Changing a nanobody against a DUF1364 domain-containing protein

The target is a DUF1364 domain-containing protein: MTYRDRKLLSVIHELPCMNCGIHGMTQAAHRNEGKGMGIKTSDALVAALCVDCHRELDSGKNWLREERRDFWNRMYVKTMQQLIERGLIEVAK

Starting nanobody, numbered sequentially like the target: QVQLVESGGGLVQPGGSLRLSCAASGSPFYIRNYGWYRQAPGKQRELVAHIIAASRTNYADSVKGRFTISRDNAKNTVYLQMNSLKPEDTAVYYCNEAEIEYIDRNDQPPLRTRSWGQGTQVTVSS

Computed backbone of the complex, before any changes:
Amino acid sequence: MTYRDRKLLSVIHELPCMNCGIHGMTQAAHRNEGKGMGIKTSDALVAALCVDCHRELDSGKNWLREERRDFWNRMYVKTMQQLIERGLIEVAK
Amino acid sequence: QVQLVESGGGLVQPGGSLRLSCAASGSPFYIRNYGWYRQAPGKQRELVAHIIAASRTNYADSVKGRFTISRDNAKNTVYLQMNSLKPEDTAVYYCNEAEIEYIDRNDQPPLRTRSWGQGTQVTVSS
């Protein structure tokens, strides 16, 4: 069963892009598990990326697989830090 | 891994112009963030300009209005156009690739360098 959370995805829009810092255009970029499968991963595995950076990650040419994975991972770490530090998510009681 | 090679340095008279080039290789160019830094003898390396992703630019106060950073995605190359050069612009100029680092509640966090080029010498002298 894959975790889905519409509220989490909606608060991603409030973050700047973790790559370029632009505000107001941020999307939830799900972790890609396999090329050509089209399977969307857990909503807990999203990175905050603007439209242009998200498109390049998903459709850009000349990525080595490891570089694409590493790039997404670095953006994810920043996303989780910002969600918590800005108070957009918090530990449940 | 991004490899960076600078070129275009040289000797120029005050008031002259130079264009530095930074050829990037090894990974997608357009999504990455690049900058130019300079280091004069006995001084710390300092930011000159950076270009974030497609086109967002920022400049040190000392070069604003005289220098322009740009990128050519087809050639995987970052440029620094330097106009109205002064003797105090004399330094080794380095290209870097960097990543925005978010630190606590800082809305303008510093860039963290991931790769440096080898440098190119610019000398402005009468």

All structures and binding effects described here are predicted by computer, and none has been measured in a laboratory.

Q: What does I52G, in the binder's CDR2 loop, do to the starting design?

A: The mutant ranks far lower, so the start remains the running best. Binder Ile52 rests against target Cys20, and glycine has no side chain to fill that space. Losing this hydrophobic contact may matter in the starting design, but the mutant has no reliable modelled position to confirm it.

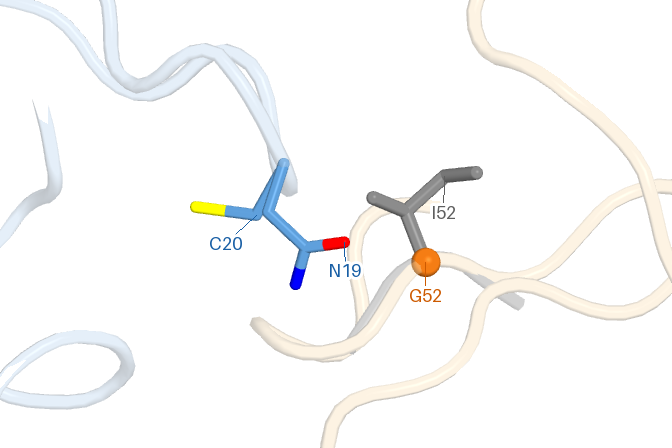
I52G near target Asn19 and Cys20, with the old side chain gray, the new residue orange and the target blue. Each close-up shows one of several predicted models, with close polar atoms joined by dashes; the discussion ignores those that don't recur across predictions.

Q: How does A53K+R56I+E99L fare?

A: It is expected to reduce affinity. Binder Lys53 gains a salt bridge to target Asp52, but Ile56 lacks arginine's hydrogen bond to the target's Cys20 backbone. In CDR3, uncharged Leu99 gives up salt bridges to target Arg74 and Lys78. The binder shifts, its Tyr30 and Asn33 gaining hydrogen bonds while its Ile100 loses one to target Lys78. The losses plausibly outweigh the gains.

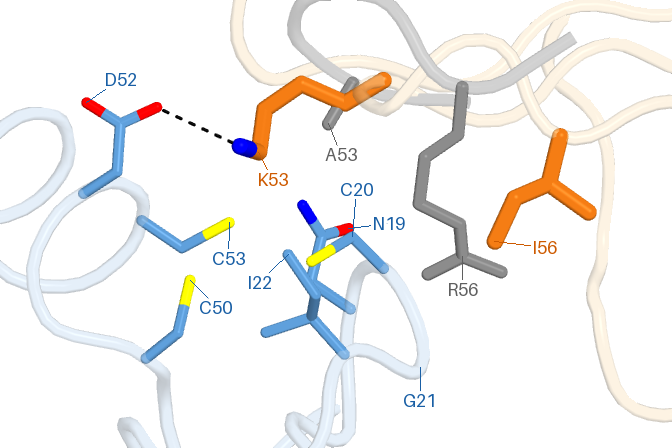
A53K+R56I beside target Cys20, Asp52 and Cys53.

Q: What follows from P28T+Y102T+D104E?

A: This mutant ranks lower. In the running best, binder Pro28 lies against target Trp63, binder Tyr102 grazes target Gln82, and binder Asp104 has no lasting contact. The new complex cannot be modelled with confidence, leaving the cause open.

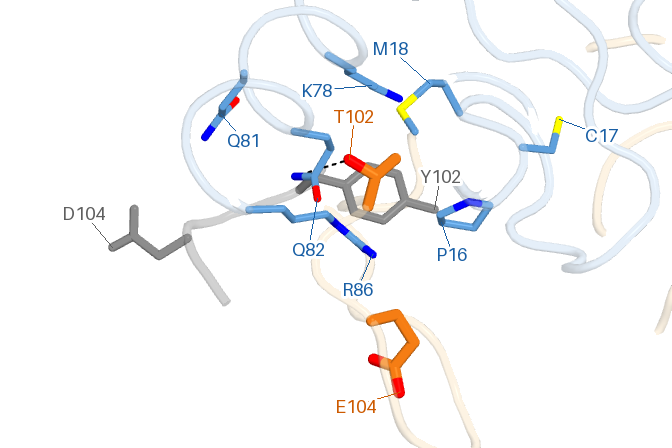
Y102T+D104E with target Pro16, Gln82 and Arg86.

Q: Where does P28N+I31L+Y102G rank?

A: Lower than the running best. Binder Asn28 still meets target Trp63, and binder Leu31 keeps isoleucine's backbone hydrogen bond to target Asn19 and its packing against Cys53, Glu56, Trp63 and Phe71. Binder position 102 loses only a faint touch on target Gln82. Such similar contacts do not explain the drop.

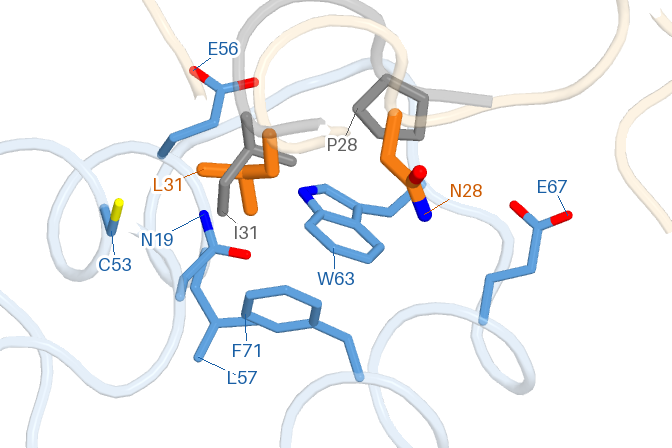
P28N+I31L among target Glu56, Trp63 and Phe71.

Q: What is the effect of I100Q in CDR3?

A: The change is expected to reduce affinity. Like isoleucine, binder Gln100 sits against target Cys20 and bonds through its backbone to target Lys78, while binder Arg105 gains contact with target Arg86. The contacts offer no clear cause, though a polar amide may suit the cysteine surface less than a hydrocarbon does.

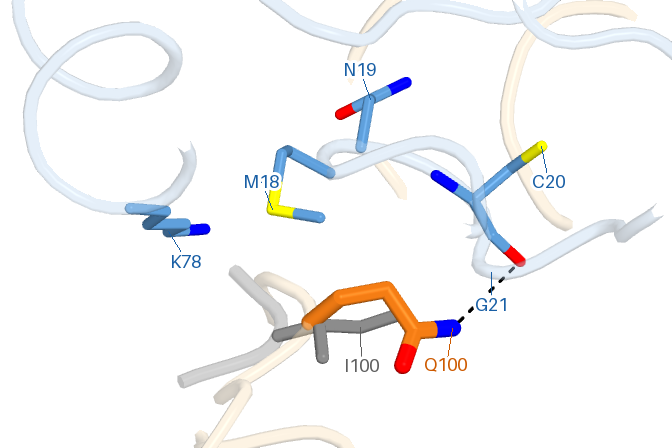
I100Q next to target Cys20 and Lys78.

Q: How does I103F compare with the running best?

A: It ranks about the same and is not kept. Binder Ile103 has no steady partner, whereas the larger phenylalanine ring reaches target Pro16, Met18, Gly21 and Gln82. Covering more surface does not necessarily improve predicted affinity.

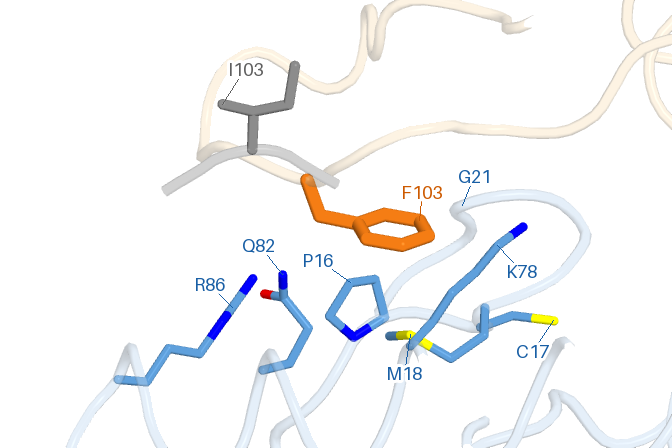
I103F near target Pro16, Met18 and Gln82, with the old binder laid onto the new pose.

Q: What happens with R114W?

A: The mutant ranks lower. Binder Arg114 lies close to target Arg74, so removing its positive charge might seem helpful. Yet with tryptophan there is no dependable placement of the binder. The bulky ring may fit poorly, or arginine may play a role the contacts do not reveal.

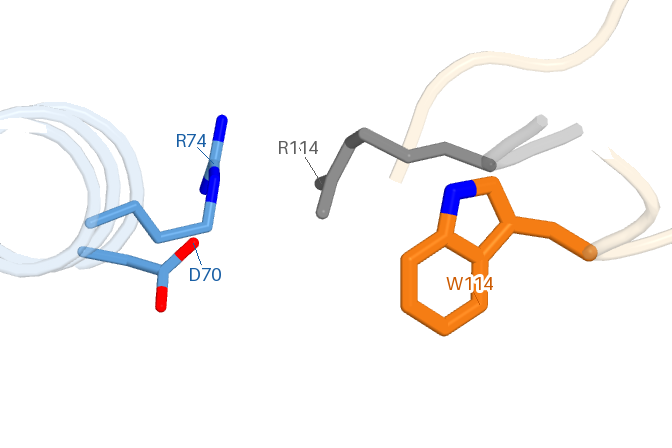
R114W laid onto the earlier pose, by target Asp70 and Arg74.

Q: What does P28L+R56L+E99W do?

A: It is expected to reduce affinity greatly. The changes remove the binder's proline against target Trp63, its arginine bonded to target Cys20, and its glutamate paired with target Arg74 and Lys78. Hydrophobic replacements cannot form those salt bridges, which may contribute, but the resulting structure is uncertain.

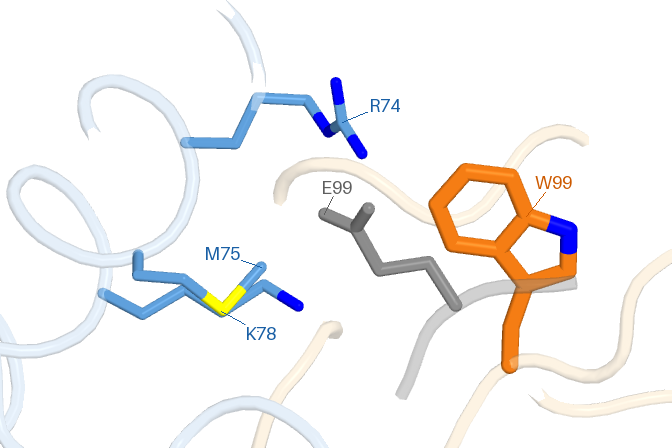
E99W laid onto the earlier pose, facing target Arg74, Met75 and Lys78.

Q: How does A54N in CDR2 fare?

A: It ranks higher and becomes the running best. Binder Ala54 makes no consistent contact, while the longer asparagine reaches target Cys20. In CDR3, the backbone of binder Asp104 also gains a hydrogen bond to target Gln82, so the benefit may be partly indirect.

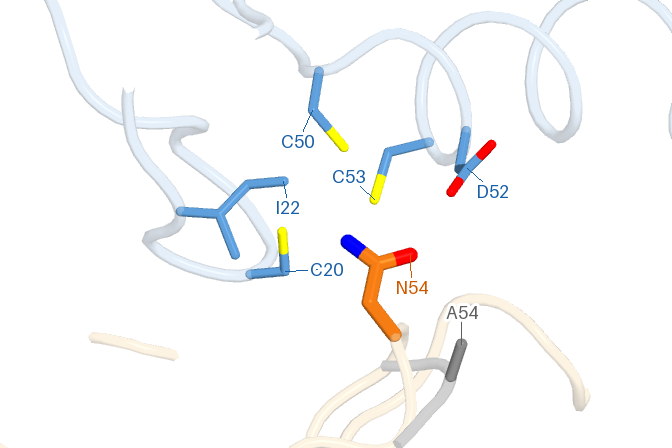
A54N alongside target Cys20, Ile22 and Asp52.

Q: With A54N in place, what comes of S27H+I31N+I103L?

A: The mutant ranks far lower. Beforehand, binder Ser27 hydrogen-bonds to target Asn62 and Glu67, binder Ile31 nestles against target Trp63 and Phe71, and the binder's Ile103 backbone bonds to target Gln81. Polar asparagine may suit those aromatic rings poorly, but no trustworthy structure emerges and the changes cannot be separated.

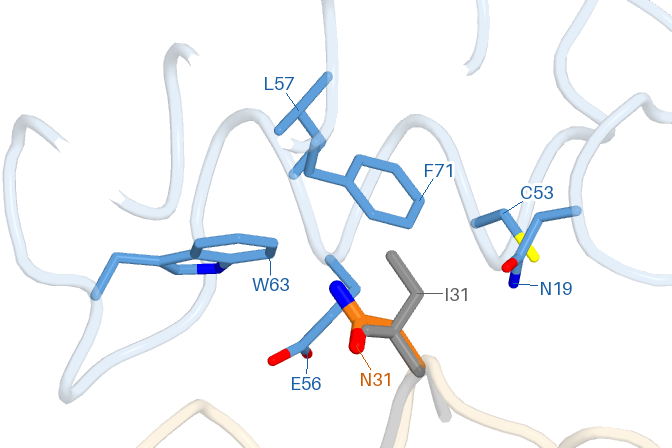
I31N laid onto the earlier pose, among target Cys53, Trp63 and Phe71.

Q: What does I103F do on the A54N background?

A: Predicted affinity is essentially unchanged, and the running best stands. Binder Phe103 trades the backbone bond to target Gln81 for packing against target Pro16, Met18, Lys78 and Gln82. Meanwhile binder Tyr102 loses its contacts with target Pro16, Cys17 and Met18, suggesting that one ring simply takes over from another.

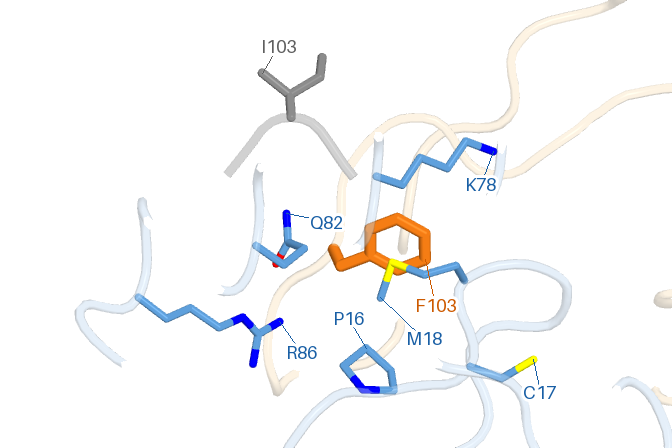
I103F by target Pro16, Met18 and Lys78, with the old binder laid onto the new pose.

Q: Where does S27G+P28N+I103F rank?

A: Higher, and all three changes join the running best. Binder Gly27 gives up serine's hydrogen bonds, but binder Asn28 keeps contact with target Trp63 and bonds to target Glu56 and, through its backbone, Glu67. Binder Arg32 exchanges its closeness to positive target Arg74 for a salt bridge with Glu67. Binder Phe103 again replaces Tyr102 against target Pro16. Since I103F alone is neutral, the two CDR1 changes probably drive the gain, perhaps with glycine letting the loop adjust.

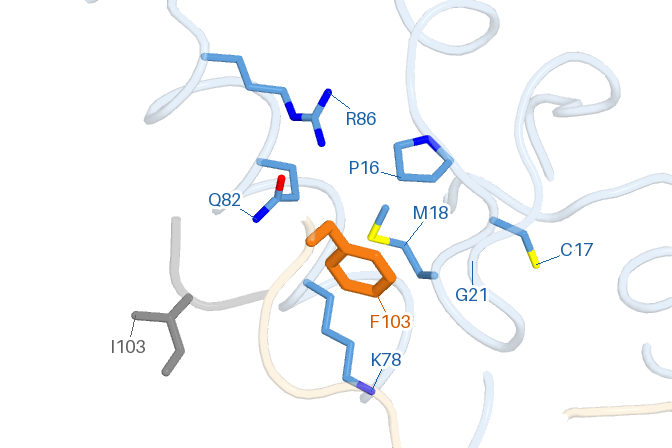
I103F near target Pro16, Met18 and Gln82, with the old binder laid onto the new pose.

Q: What is the effect of N28S+I31R+R114Y?

A: This combination is expected to reduce affinity sharply, and its binding geometry is unresolved. It replaces binder Asn28, bonded to target Glu56, and binder Arg114, near target Arg74. It also puts a long, charged side chain where binder Ile31 meets target Trp63 and Phe71, a plausible mismatch, although any of the changes could contribute.

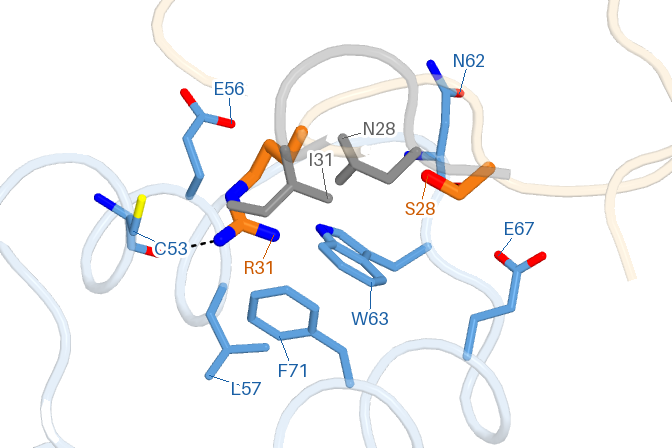
N28S+I31R with target Glu56, Trp63, Glu67 and Phe71.

Q: How does A53S compare?

A: It ranks about level and is not carried forward. Binder Ala53 only brushes target Cys20, while serine adds a hydrogen bond to target Asn19. That bond may merely repay the cost of taking polar groups out of water.

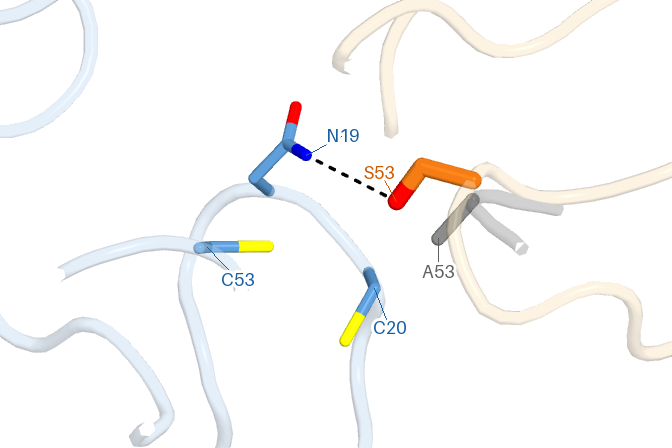
A53S beside target Asn19, Cys20 and Cys53.

Q: What happens with G27Y+N28L+Y102N?

A: The mutant ranks far lower. Binder Tyr27 gains packing against target Asn62, Trp63 and Leu64, but binder Leu28 keeps only the Trp63 contact, losing the hydrogen bonds to target Glu56 and Glu67. The binder's Arg32 salt bridge disappears too, as does its light touch from position 102 on target Gln82 and Glu85. Extra packing apparently cannot replace the polar network.

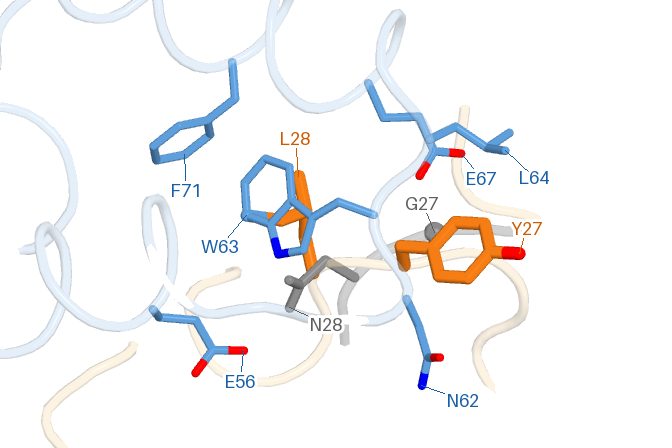
G27Y+N28L near target Glu56, Asn62, Trp63 and Glu67.

Q: What does N28P, a return to the starting residue, do?

A: It is expected to reduce affinity. Binder Pro28 still lies against target Trp63, but it has neither a side-chain amide nor a backbone NH to donate hydrogen bonds. The bonds to target Glu56 and Glu67 vanish, along with binder Arg32's salt bridge. This single change shows that Asn28 matters in this version of the loop.

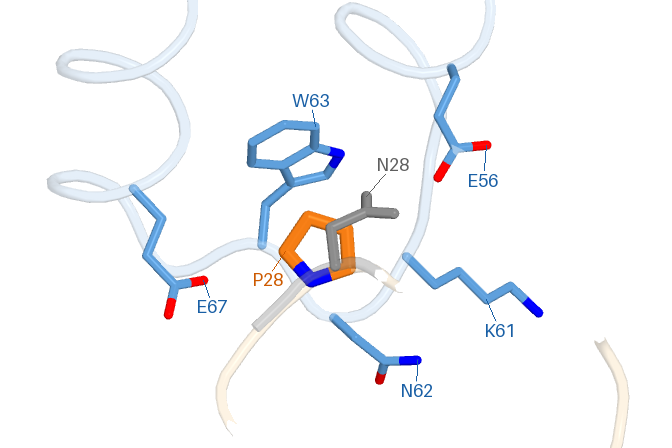
N28P with target Glu56, Trp63 and Glu67.

Q: How does Y30L+I52G+P110V fare?

A: It is expected to enhance affinity and becomes the running best. Binder Leu30 keeps tyrosine's packing against target Glu56, binder Gly52 loses contact with target Cys20, and binder position 110 has no steady contact before or after. Elsewhere, binder Arg56 loses its bond to target Cys20 and binder Phe103 leaves target Lys78, but binder Asp107 gains a hydrogen bond to target His23 and a salt bridge to target Arg86. These new links may explain the gain, though no single change can be credited. I52G, so costly in the starting design, is tolerated in this setting.

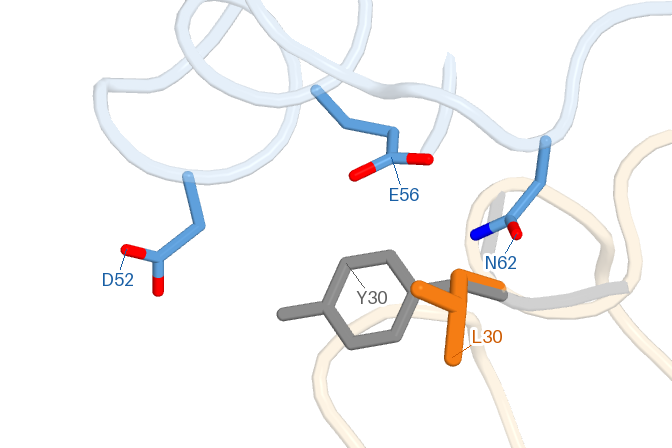
Y30L beside target Asp52, Glu56 and Asn62.

The overall best design carries S27G+P28N+Y30L+I52G+A54N+I103F+P110V. It ranks far higher than the start, and its interface is predicted with confidence.

Final sequence: QVQLVESGGGLVQPGGSLRLSCAASGGNFLIRNYGWYRQAPGKQRELVAHIGANSRTNYADSVKGRFTISRDNAKNTVYLQMNSLKPEDTAVYYCNEAEIEYFDRNDQPVLRTRSWGQGTQVTVSS

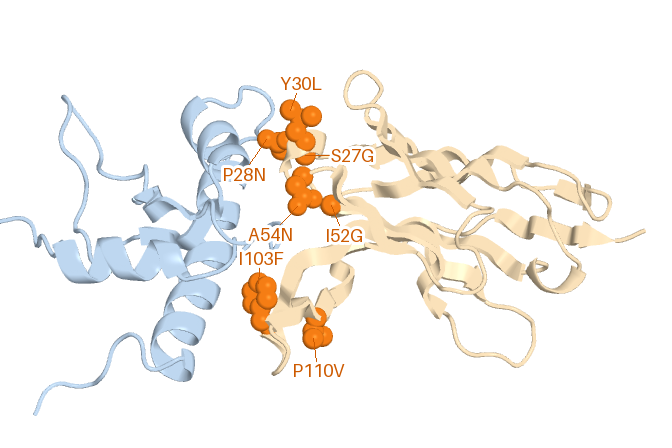
The final complex, with the target pale blue, the binder pale orange and side chains that differ from the start as orange spheres.

Against this target, the predictions favor a CDR1 that combines hydrophobic packing with polar bonds. Binder Ile31 sits against target Trp63 and Phe71, while binder Asn28 and Arg32, with glycine at 27, engage the target's acidic Glu56 and Glu67. Around target Cys20, they favor asparagine at binder position 54 and isoleucine at 100. In CDR3, acidic side chains meet basic ones: binder Glu99 pairs with target Arg74 and Lys78, and binder Asp107 with target Arg86. Binder Phe103 covers target Pro16 and Met18, though it brings no gain alone.

The predictions disfavor restoring proline at binder position 28 once the polar network has formed, and they disfavor glutamine at 100 and tryptophan at 114. Every mutant that replaces binder Ile31, Arg56, Glu99 or Tyr102 also ranks lower, although always alongside other changes. On the whole, they favor keeping the aromatic patch covered and the charges paired over adding contacts for their own sake.